# Tuning a nanobody against an Actinomycetes RBD-like domain-containing protein

The target is an RBD-like domain-containing protein from Actinomycetes.

Target sequence, possibly a single domain: MDNVNEHAGEESTSLAATVEQIRKANYPDLDQTLVAQILEIQRRFSEDRAEARKRTEQLINQWVAADMKDRG

Starting nanobody, numbered sequentially along the chain: AVQLQASGGGFVQPGGSLRLSCAASGFTNIKKVMGWFRQAPGKEREFVSYISLLSGITYYADSVKGRFTISRDNSKNTVYLQMNSLRAEDTATYYCAKLKYILLGGAEVEVDYWGQGTQVTVSS

Predicted complex (target, then binder):
């Protein structure tokens, strides 16, 4: 069998679709666009786990702060 | 109610540039994802780009990658689309929208609310 990665882009899209399926079924109160952004950070920094973690934490912190402002 | 007002369209020669603006009212939180779409005569409306107001993460359709740049100014509740190196194929009515659903790679996007369109015509 050849080690062809011609579906690399499709695999990333398939993973995102699978994660959304799980979110929708099991965690519907978790905001879809937040999850999508986290996945994008993880994809862009897949070779730098420390940076991916840092940016994910920053995103979550920004989200929480914005959510608290909405509540008043 | 949410109101989205797109502006900045016009007539331009091939190779030219235009900047579209989309001013939003009716929401103030930055947890939104905003996007641009376009529709050429006789064709279906197609995705162009989106930006997260919170994170600044952007995504572009392959047809515009490298030529168009989406940006935001949260202090003005405004999103921009800088269009460079315009081609005849970019001729369309451009719409801004607030998105409620996105997938990595742009394979699936759902629009929550549409704005009014602005016409872009690229012709010699």
């Amino acid at each position: 069998m050849d080690n062809v990665n011609e579906h690399a882009g499709e695999e990333s899209t398939s993973l995102a679709a699978t994660v959304e399926q799980i979110r929708k079924a099991n965690y519907p109160d978790l905001d879809q666009t937040l999850v999508a952004q986290i996945l994008e950070i993880q994809r862009r920094f897949s070779e730098d786990r420390a940076e991916a973690r840092k940016r994910t934490e920053q995103l979550i912190n920004q989200w929480v702060a914005a959510d608290m402002k909405d509540r008043g | 109610a949410v109101q989205l007002q797109a502006s900045g369209g016009g007539f331009v020669q091939p190779g030219g540039s235009l900047r579209l603006s989309c001013a939003a009212s009716g929401f103030t939180n930055i947890k939104k994802v905003m996007g641009w779409f376009r529709q050429a005569p006789g064709k279906e409306r197609e995705f162009v780009s989106y930006i997260s107001l919170l994170s600044g993460i952007t995504y572009y359709a392959d047809s515009v990658k490298g030529r168009f740049t989406i940006s935001r100014d949260n202090s003005k509740n405004t999103v921009y689309l800088q269009m460079n190196s315009l081609r005849a194929e970019d001729t369309a009515t451009y719409y801004c929208a607030k998105l409620k659903y996105i997938l990595l790679g742009g394979a699936e996007v759902e629009v929550d609310y549409w704005g009014q369109g602005t016409q872009v015509t690229v012709s010699s």

All structures and binding effects here are model predictions, so experiments might show something different.

## Trial 1: Lys31Ala

Lys31Ala is predicted to destabilize the complex. In the parent, meaning the best design so far, Lys31 of CDR1 lies against the target's Trp63, Ala66 and Asp67 and forms salt bridges with Asp67 and Asp70. Alanine has neither the reach nor the positive charge for this, which may be why the variant cannot be placed reliably. Lys31 stays.

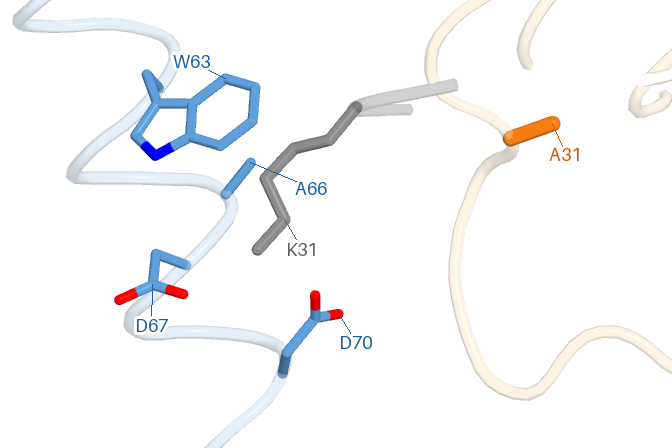
Lys31Ala is laid onto the parent's pose, with the old side chain gray, the new one orange and target Trp63, Ala66, Asp67 and Asp70 blue. Throughout, dashed lines are the polar contacts of just the one model drawn; the text goes by what most predictions agree on, which may be fewer bonds.

## Trial 2: Leu103Thr and Glu108Asp

Swap in Leu103Thr and Glu108Asp, both in CDR3, and the nanobody is expected to bind much like the parent. Threonine gives up leucine's contact with target Ala16, while position 108 has no lasting contact in either form. The backbone of binder Gly105 gains a hydrogen bond to target Glu40, possibly offsetting the loss. Neither mutation is kept.

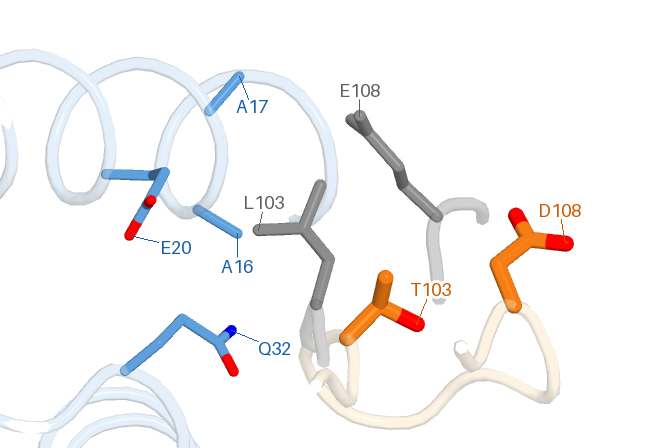
Leu103Thr and Glu108Asp are shown with target Ala16, Ala17, Glu20 and Gln32.

## Trial 3: Asn29Asp and Ser55Leu

After Asn29Asp and Ser55Leu, the binder is predicted to hold the target more loosely than the parent does. In the parent, Asn29 of CDR1 touches target Asp70, and Ser55 of CDR2 hydrogen-bonds to target Gln37. The variant's placement is uncertain. Aspartate could repel Asp70, and leucine lacks serine's hydroxyl, so either or both may be responsible. Both are dropped.

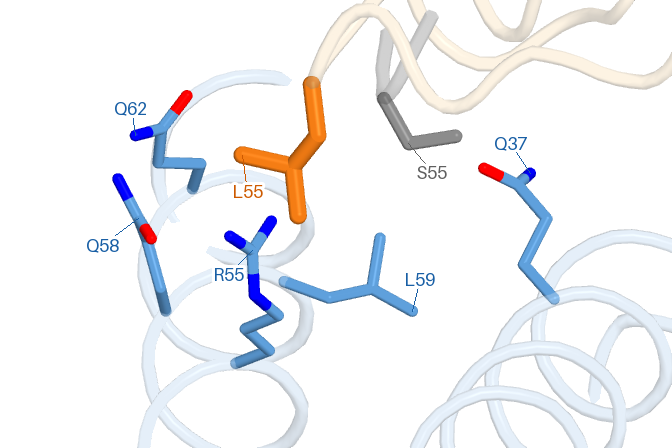
Ser55Leu is shown with target Gln37, Arg55, Gln58, Leu59 and Gln62.

## Trial 4: Leu54Ile

The computed effect of Leu54Ile is favorable for binding. This CDR2 residue rests against target Gln62 and Trp63 both before and after, so the contacts alone do not explain the gain. Isoleucine is the same size as leucine but branches closer to the backbone, and may fit that surface more snugly. This variant becomes the parent.

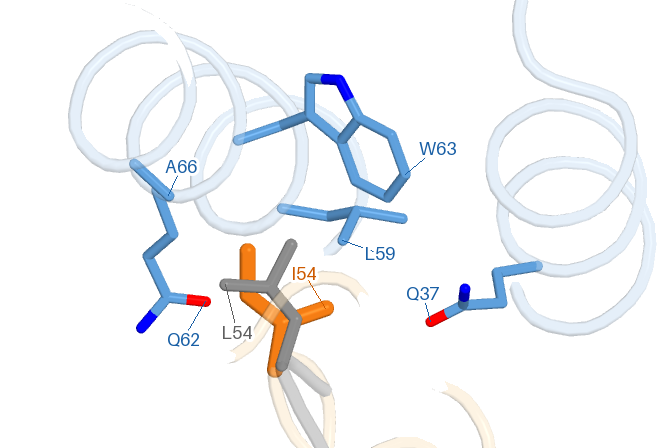
Leu54Ile is shown with target Gln37, Leu59, Gln62, Trp63 and Ala66.

## Trial 5: Ile54Tyr

With Ile54Tyr, modelled binding deteriorates sharply versus the parent. Isoleucine sits against target Gln62 and Trp63, whereas the tyrosine variant yields no trustworthy arrangement of the complex. A large, rigid ring probably needs more room than this helical surface offers. Ile54 is retained.

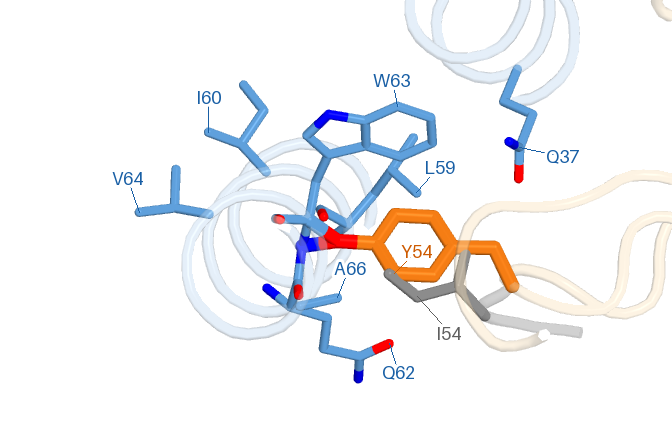
Ile54Tyr is shown with target residues including Leu59, Gln62, Trp63 and Ala66.

## Trial 6: Ser55Thr

Ser55Thr is predicted to destabilize the complex severely. The parent's serine hydrogen-bonds to target Gln37, but the variant's contacts cannot be assigned with confidence. Since threonine keeps a hydroxyl, its extra methyl group is the likely problem, either crowding the site or turning the hydroxyl away. Ser55 stays.

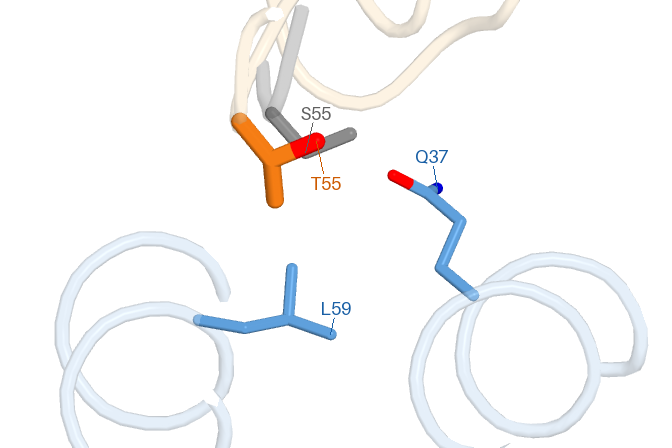
Ser55Thr is shown with target Gln37 and Leu59.

## Trial 7: Ile54Met

Swap in Ile54Met and the nanobody ends up a weaker predicted binder. Methionine keeps the contacts with target Gln62 and Trp63 and also reaches Leu59, so touching more of the target is no guarantee of a gain. Its flexible chain may cost more to hold in place than compact isoleucine does. The parent is unchanged.

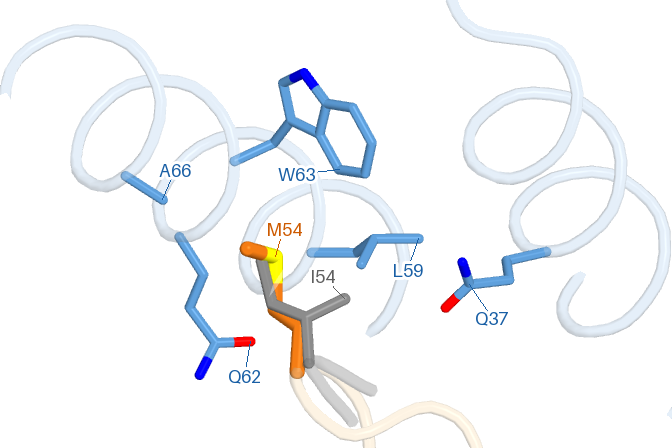
Ile54Met is shown with target Gln37, Leu59, Gln62, Trp63 and Ala66.

## Trial 8: Ile57Gln

After Ile57Gln, the binder is expected to hold on far more loosely than the parent. Ile57 in CDR2 nestles against target Gln37, Glu40 and Ile41, and with glutamine no dependable binding geometry emerges. A polar amide is probably a poor partner for Ile41 and the carbon stretches of the other side chains. Ile57 remains.

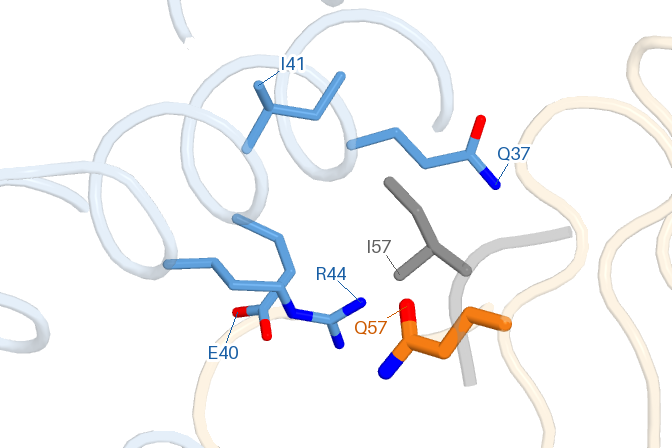
Ile57Gln is shown with target Gln37, Glu40, Ile41 and Arg44.

## Trial 9: Gly105Asp

The computed effect of Gly105Asp is neutral for binding. In this parent, the CDR3 glycine only grazes target Thr13, and aspartate finds no consistent partner. Neighboring binder Leu104 loses its contact with target Ala36 at no evident net cost. The mutation is not carried forward.

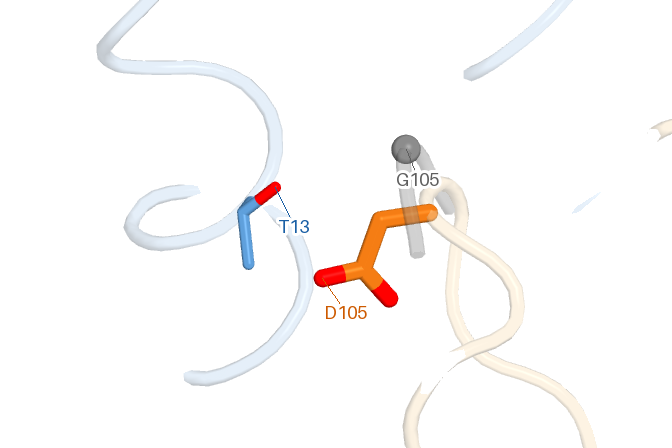
Gly105Asp is shown with target Thr13.

## Trial 10: Glu108Asp

With Glu108Asp alone, predicted binding holds steady versus the parent. Neither residue engages the target persistently from this part of CDR3, so shortening the side chain while keeping its charge presumably changes little. The parent keeps Glu108.

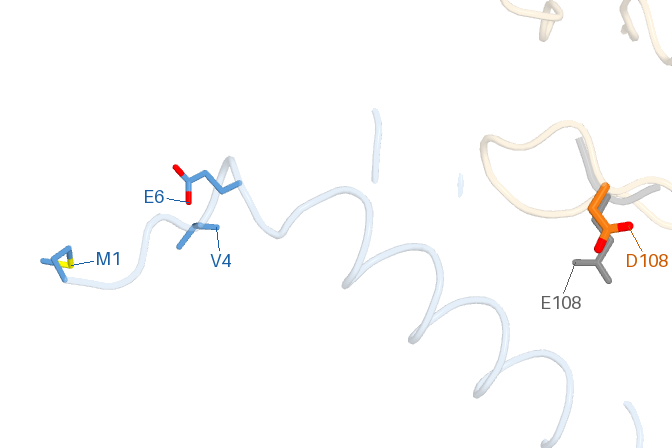
Glu108Asp is shown with target Met1, Val4 and Glu6.

## Trial 11: Ile102Arg

Ile102Arg greatly destabilizes the modelled complex. Ile102 in CDR3 lies against target Thr33 and Ala36, while its backbone hydrogen-bonds to Gln32. The arginine variant cannot be positioned with any certainty. A long, charged side chain probably fits badly against these small residues and could pull the backbone from its partner. Ile102 stays.

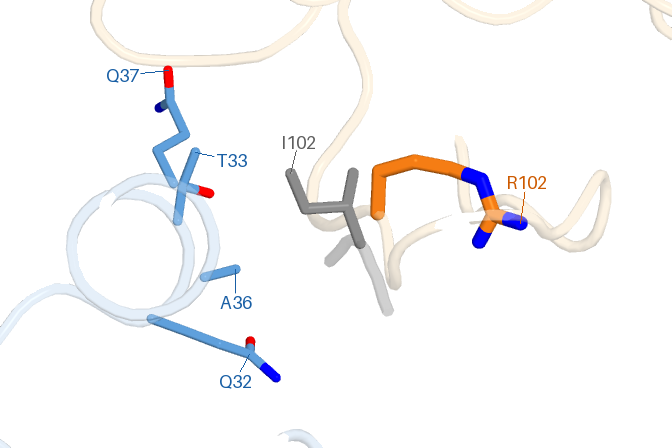
Ile102Arg is shown with target Gln32, Thr33, Ala36 and Gln37.

## Trial 12: Leu104Ala

Swap in Leu104Ala and the nanobody becomes a much stronger predicted binder. Leucine at this CDR3 position touches target Ala36, Leu39 and Glu40, and alanine retains Leu39 and Glu40. Elsewhere, binder Leu103 gains contact with target Thr13, and the backbone of binder Gly105 forms a hydrogen bond to target Glu40, which binder Ile57 no longer touches.

The smaller side chain seems to let the loop settle more closely onto the target, so trimming one residue may benefit its neighbors. This variant becomes the parent.

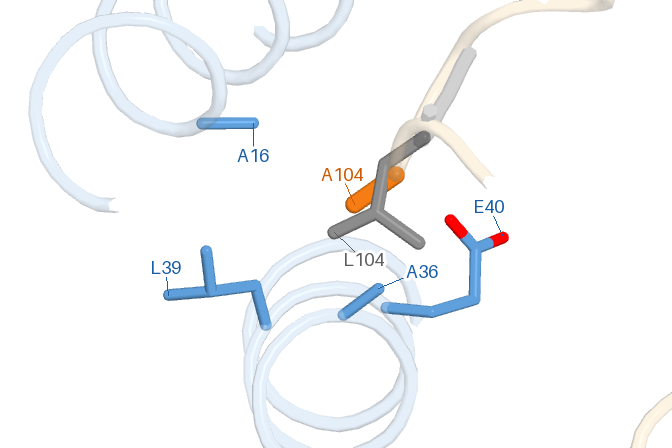
Leu104Ala is shown with target Ala16, Ala36, Leu39 and Glu40.

## Trial 13: Leu103Pro

After Leu103Pro, the binder's computed grip is far looser than the parent's. Leucine's contacts with target Thr13 and Ala16 disappear. Binder Tyr101 also loses target Glu20, and binder Ala104 loses target Leu39 and Glu40, although binder Ile102 picks up target Thr33.

Threonine is tolerated here in trial 2, albeit in an earlier parent and alongside another mutation. That suggests proline's constrained backbone distorts the loop, beyond simply removing a contact. Leu103 is retained.

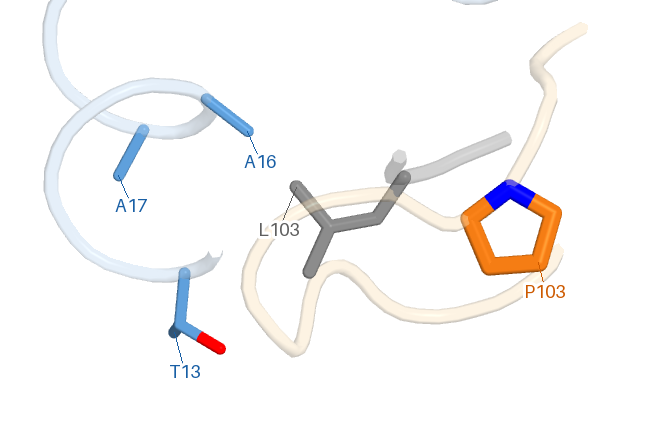
Leu103Pro is shown with target Thr13, Ala16 and Ala17.

## Trial 14: Ser52Met

The predicted effect of Ser52Met is strongly unfavorable for binding. Ser52 in CDR2 hydrogen-bonds to target Gln37, whereas methionine merely leans on it. Covering a polar amide with a bulky nonpolar group while removing one of its partners is a plausible source of the penalty. Ser52 stays.

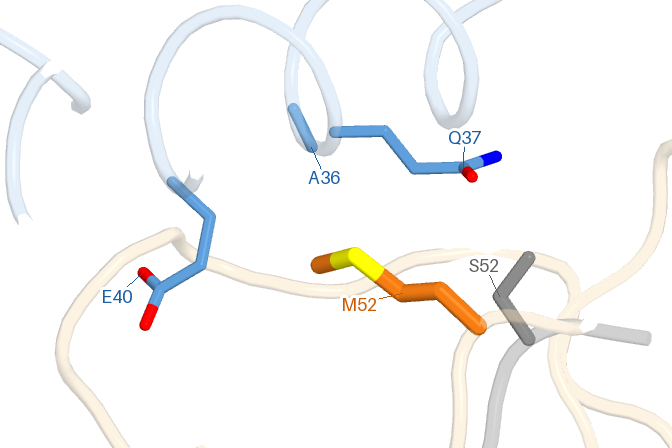
Ser52Met is shown with target Ala36, Gln37 and Glu40.

## Trial 15: Lys32Asn and Gly106Thr

With Lys32Asn and Gly106Thr, modelled binding improves over the parent. Position 32 in CDR1 has no sustained target contact before or after. In CDR3, threonine sits against target Thr13, which glycine only brushes, while binder Leu103 gives up its own contact with Thr13.

The new packing could explain the gain, but so could an indirect effect of Asn32 on loop shape or charge, and neither mutation is tested alone. Both pass into the new parent.

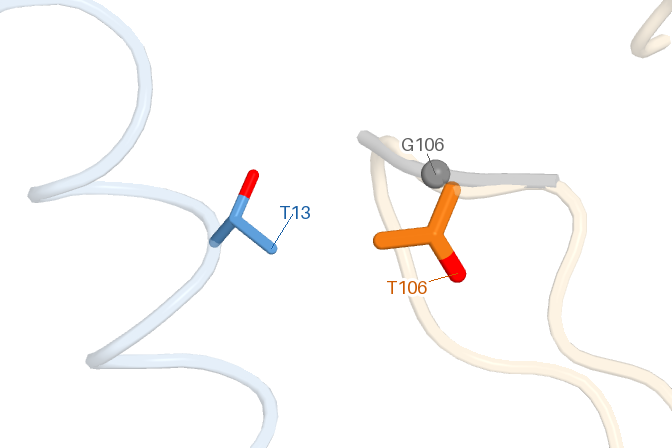
Gly106Thr is shown with target Thr13.

## Trial 16: Asn32Pro

Asn32Pro is predicted to destabilize the complex greatly. Neither residue keeps in touch with the target, so the contacts offer no explanation. Proline restricts the backbone and removes its amide hydrogen, which might deform CDR1 between binder Lys31 and Val33, both of which meet the target. Asn32 remains.

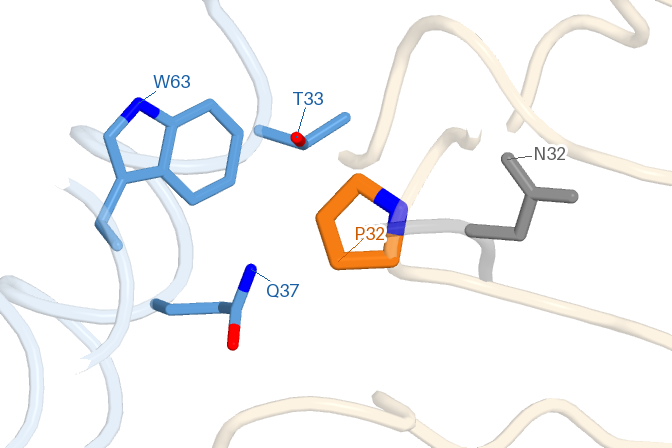
Asn32Pro is shown with target Thr33, Gln37 and Trp63.

## Trial 17: Gly105Ser

Swap in Gly105Ser and the nanobody is expected to be a much weaker binder. Glycine's backbone hydrogen bond to target Glu40 is lost, and serine only skims target Ser12, Glu40 and Arg43.

Aspartate is tolerated here in trial 9, but that parent lacks the hydrogen bond. Once the bond forms, the loop may need a shape or closeness that glycine allows best. Gly105 is kept.

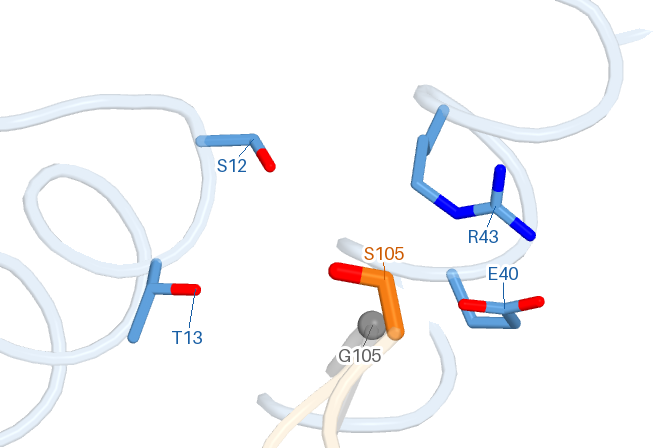
Gly105Ser is shown with target Ser12, Thr13, Glu40 and Arg43.

## The resulting design

The best design is the variant from trial 15, carrying Lys32Asn, Leu54Ile, Leu104Ala and Gly106Thr. It is predicted to bind far better than the start, and its interface is modelled with confidence.

Final sequence: AVQLQASGGGFVQPGGSLRLSCAASGFTNIKNVMGWFRQAPGKEREFVSYISLISGITYYADSVKGRFTISRDNSKNTVYLQMNSLRAEDTATYYCAKLKYILAGTAEVEVDYWGQGTQVTVSS

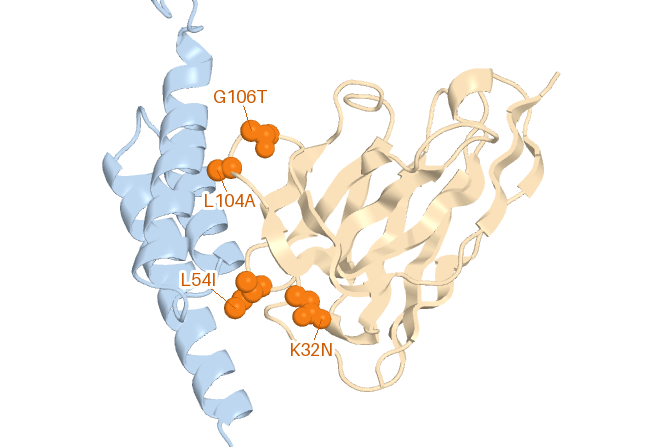
The final complex shows the target in pale blue, the binder in pale orange and the side chains that differ from the start as orange spheres.

## What this target wants from a binder

On this helical site, the predictions favor a long, positive side chain at binder position 31, facing target Asp67 and Asp70. In CDR2 they favor serines at 52 and 55 to hydrogen-bond with target Gln37, and compact, nonpolar isoleucines at 54 and 57 against target Trp63 and Ile41, respectively.

In CDR3 they favor isoleucine at 102 against target Ala36, a small alanine at 104 against target Leu39 and Glu40, and glycine at 105 once its backbone bonds to Glu40. Binder Thr106, against target Thr13, is favored together with Asn32. Other contacts remain untested by mutation: binder Val33 with target Thr33, the binder Thr58 backbone with target Arg44, and binder Tyr101 with target Glu20 and Gln32.

In the binder, the predictions argue against alanine at 31, extra bulk at 52, 55 or 104, tyrosine or methionine at 54, glutamine at 57, arginine at 102 and proline at 32 or 103. Overall, they favor close-fitting side chains that leave the loops room to form their hydrogen bonds with the target.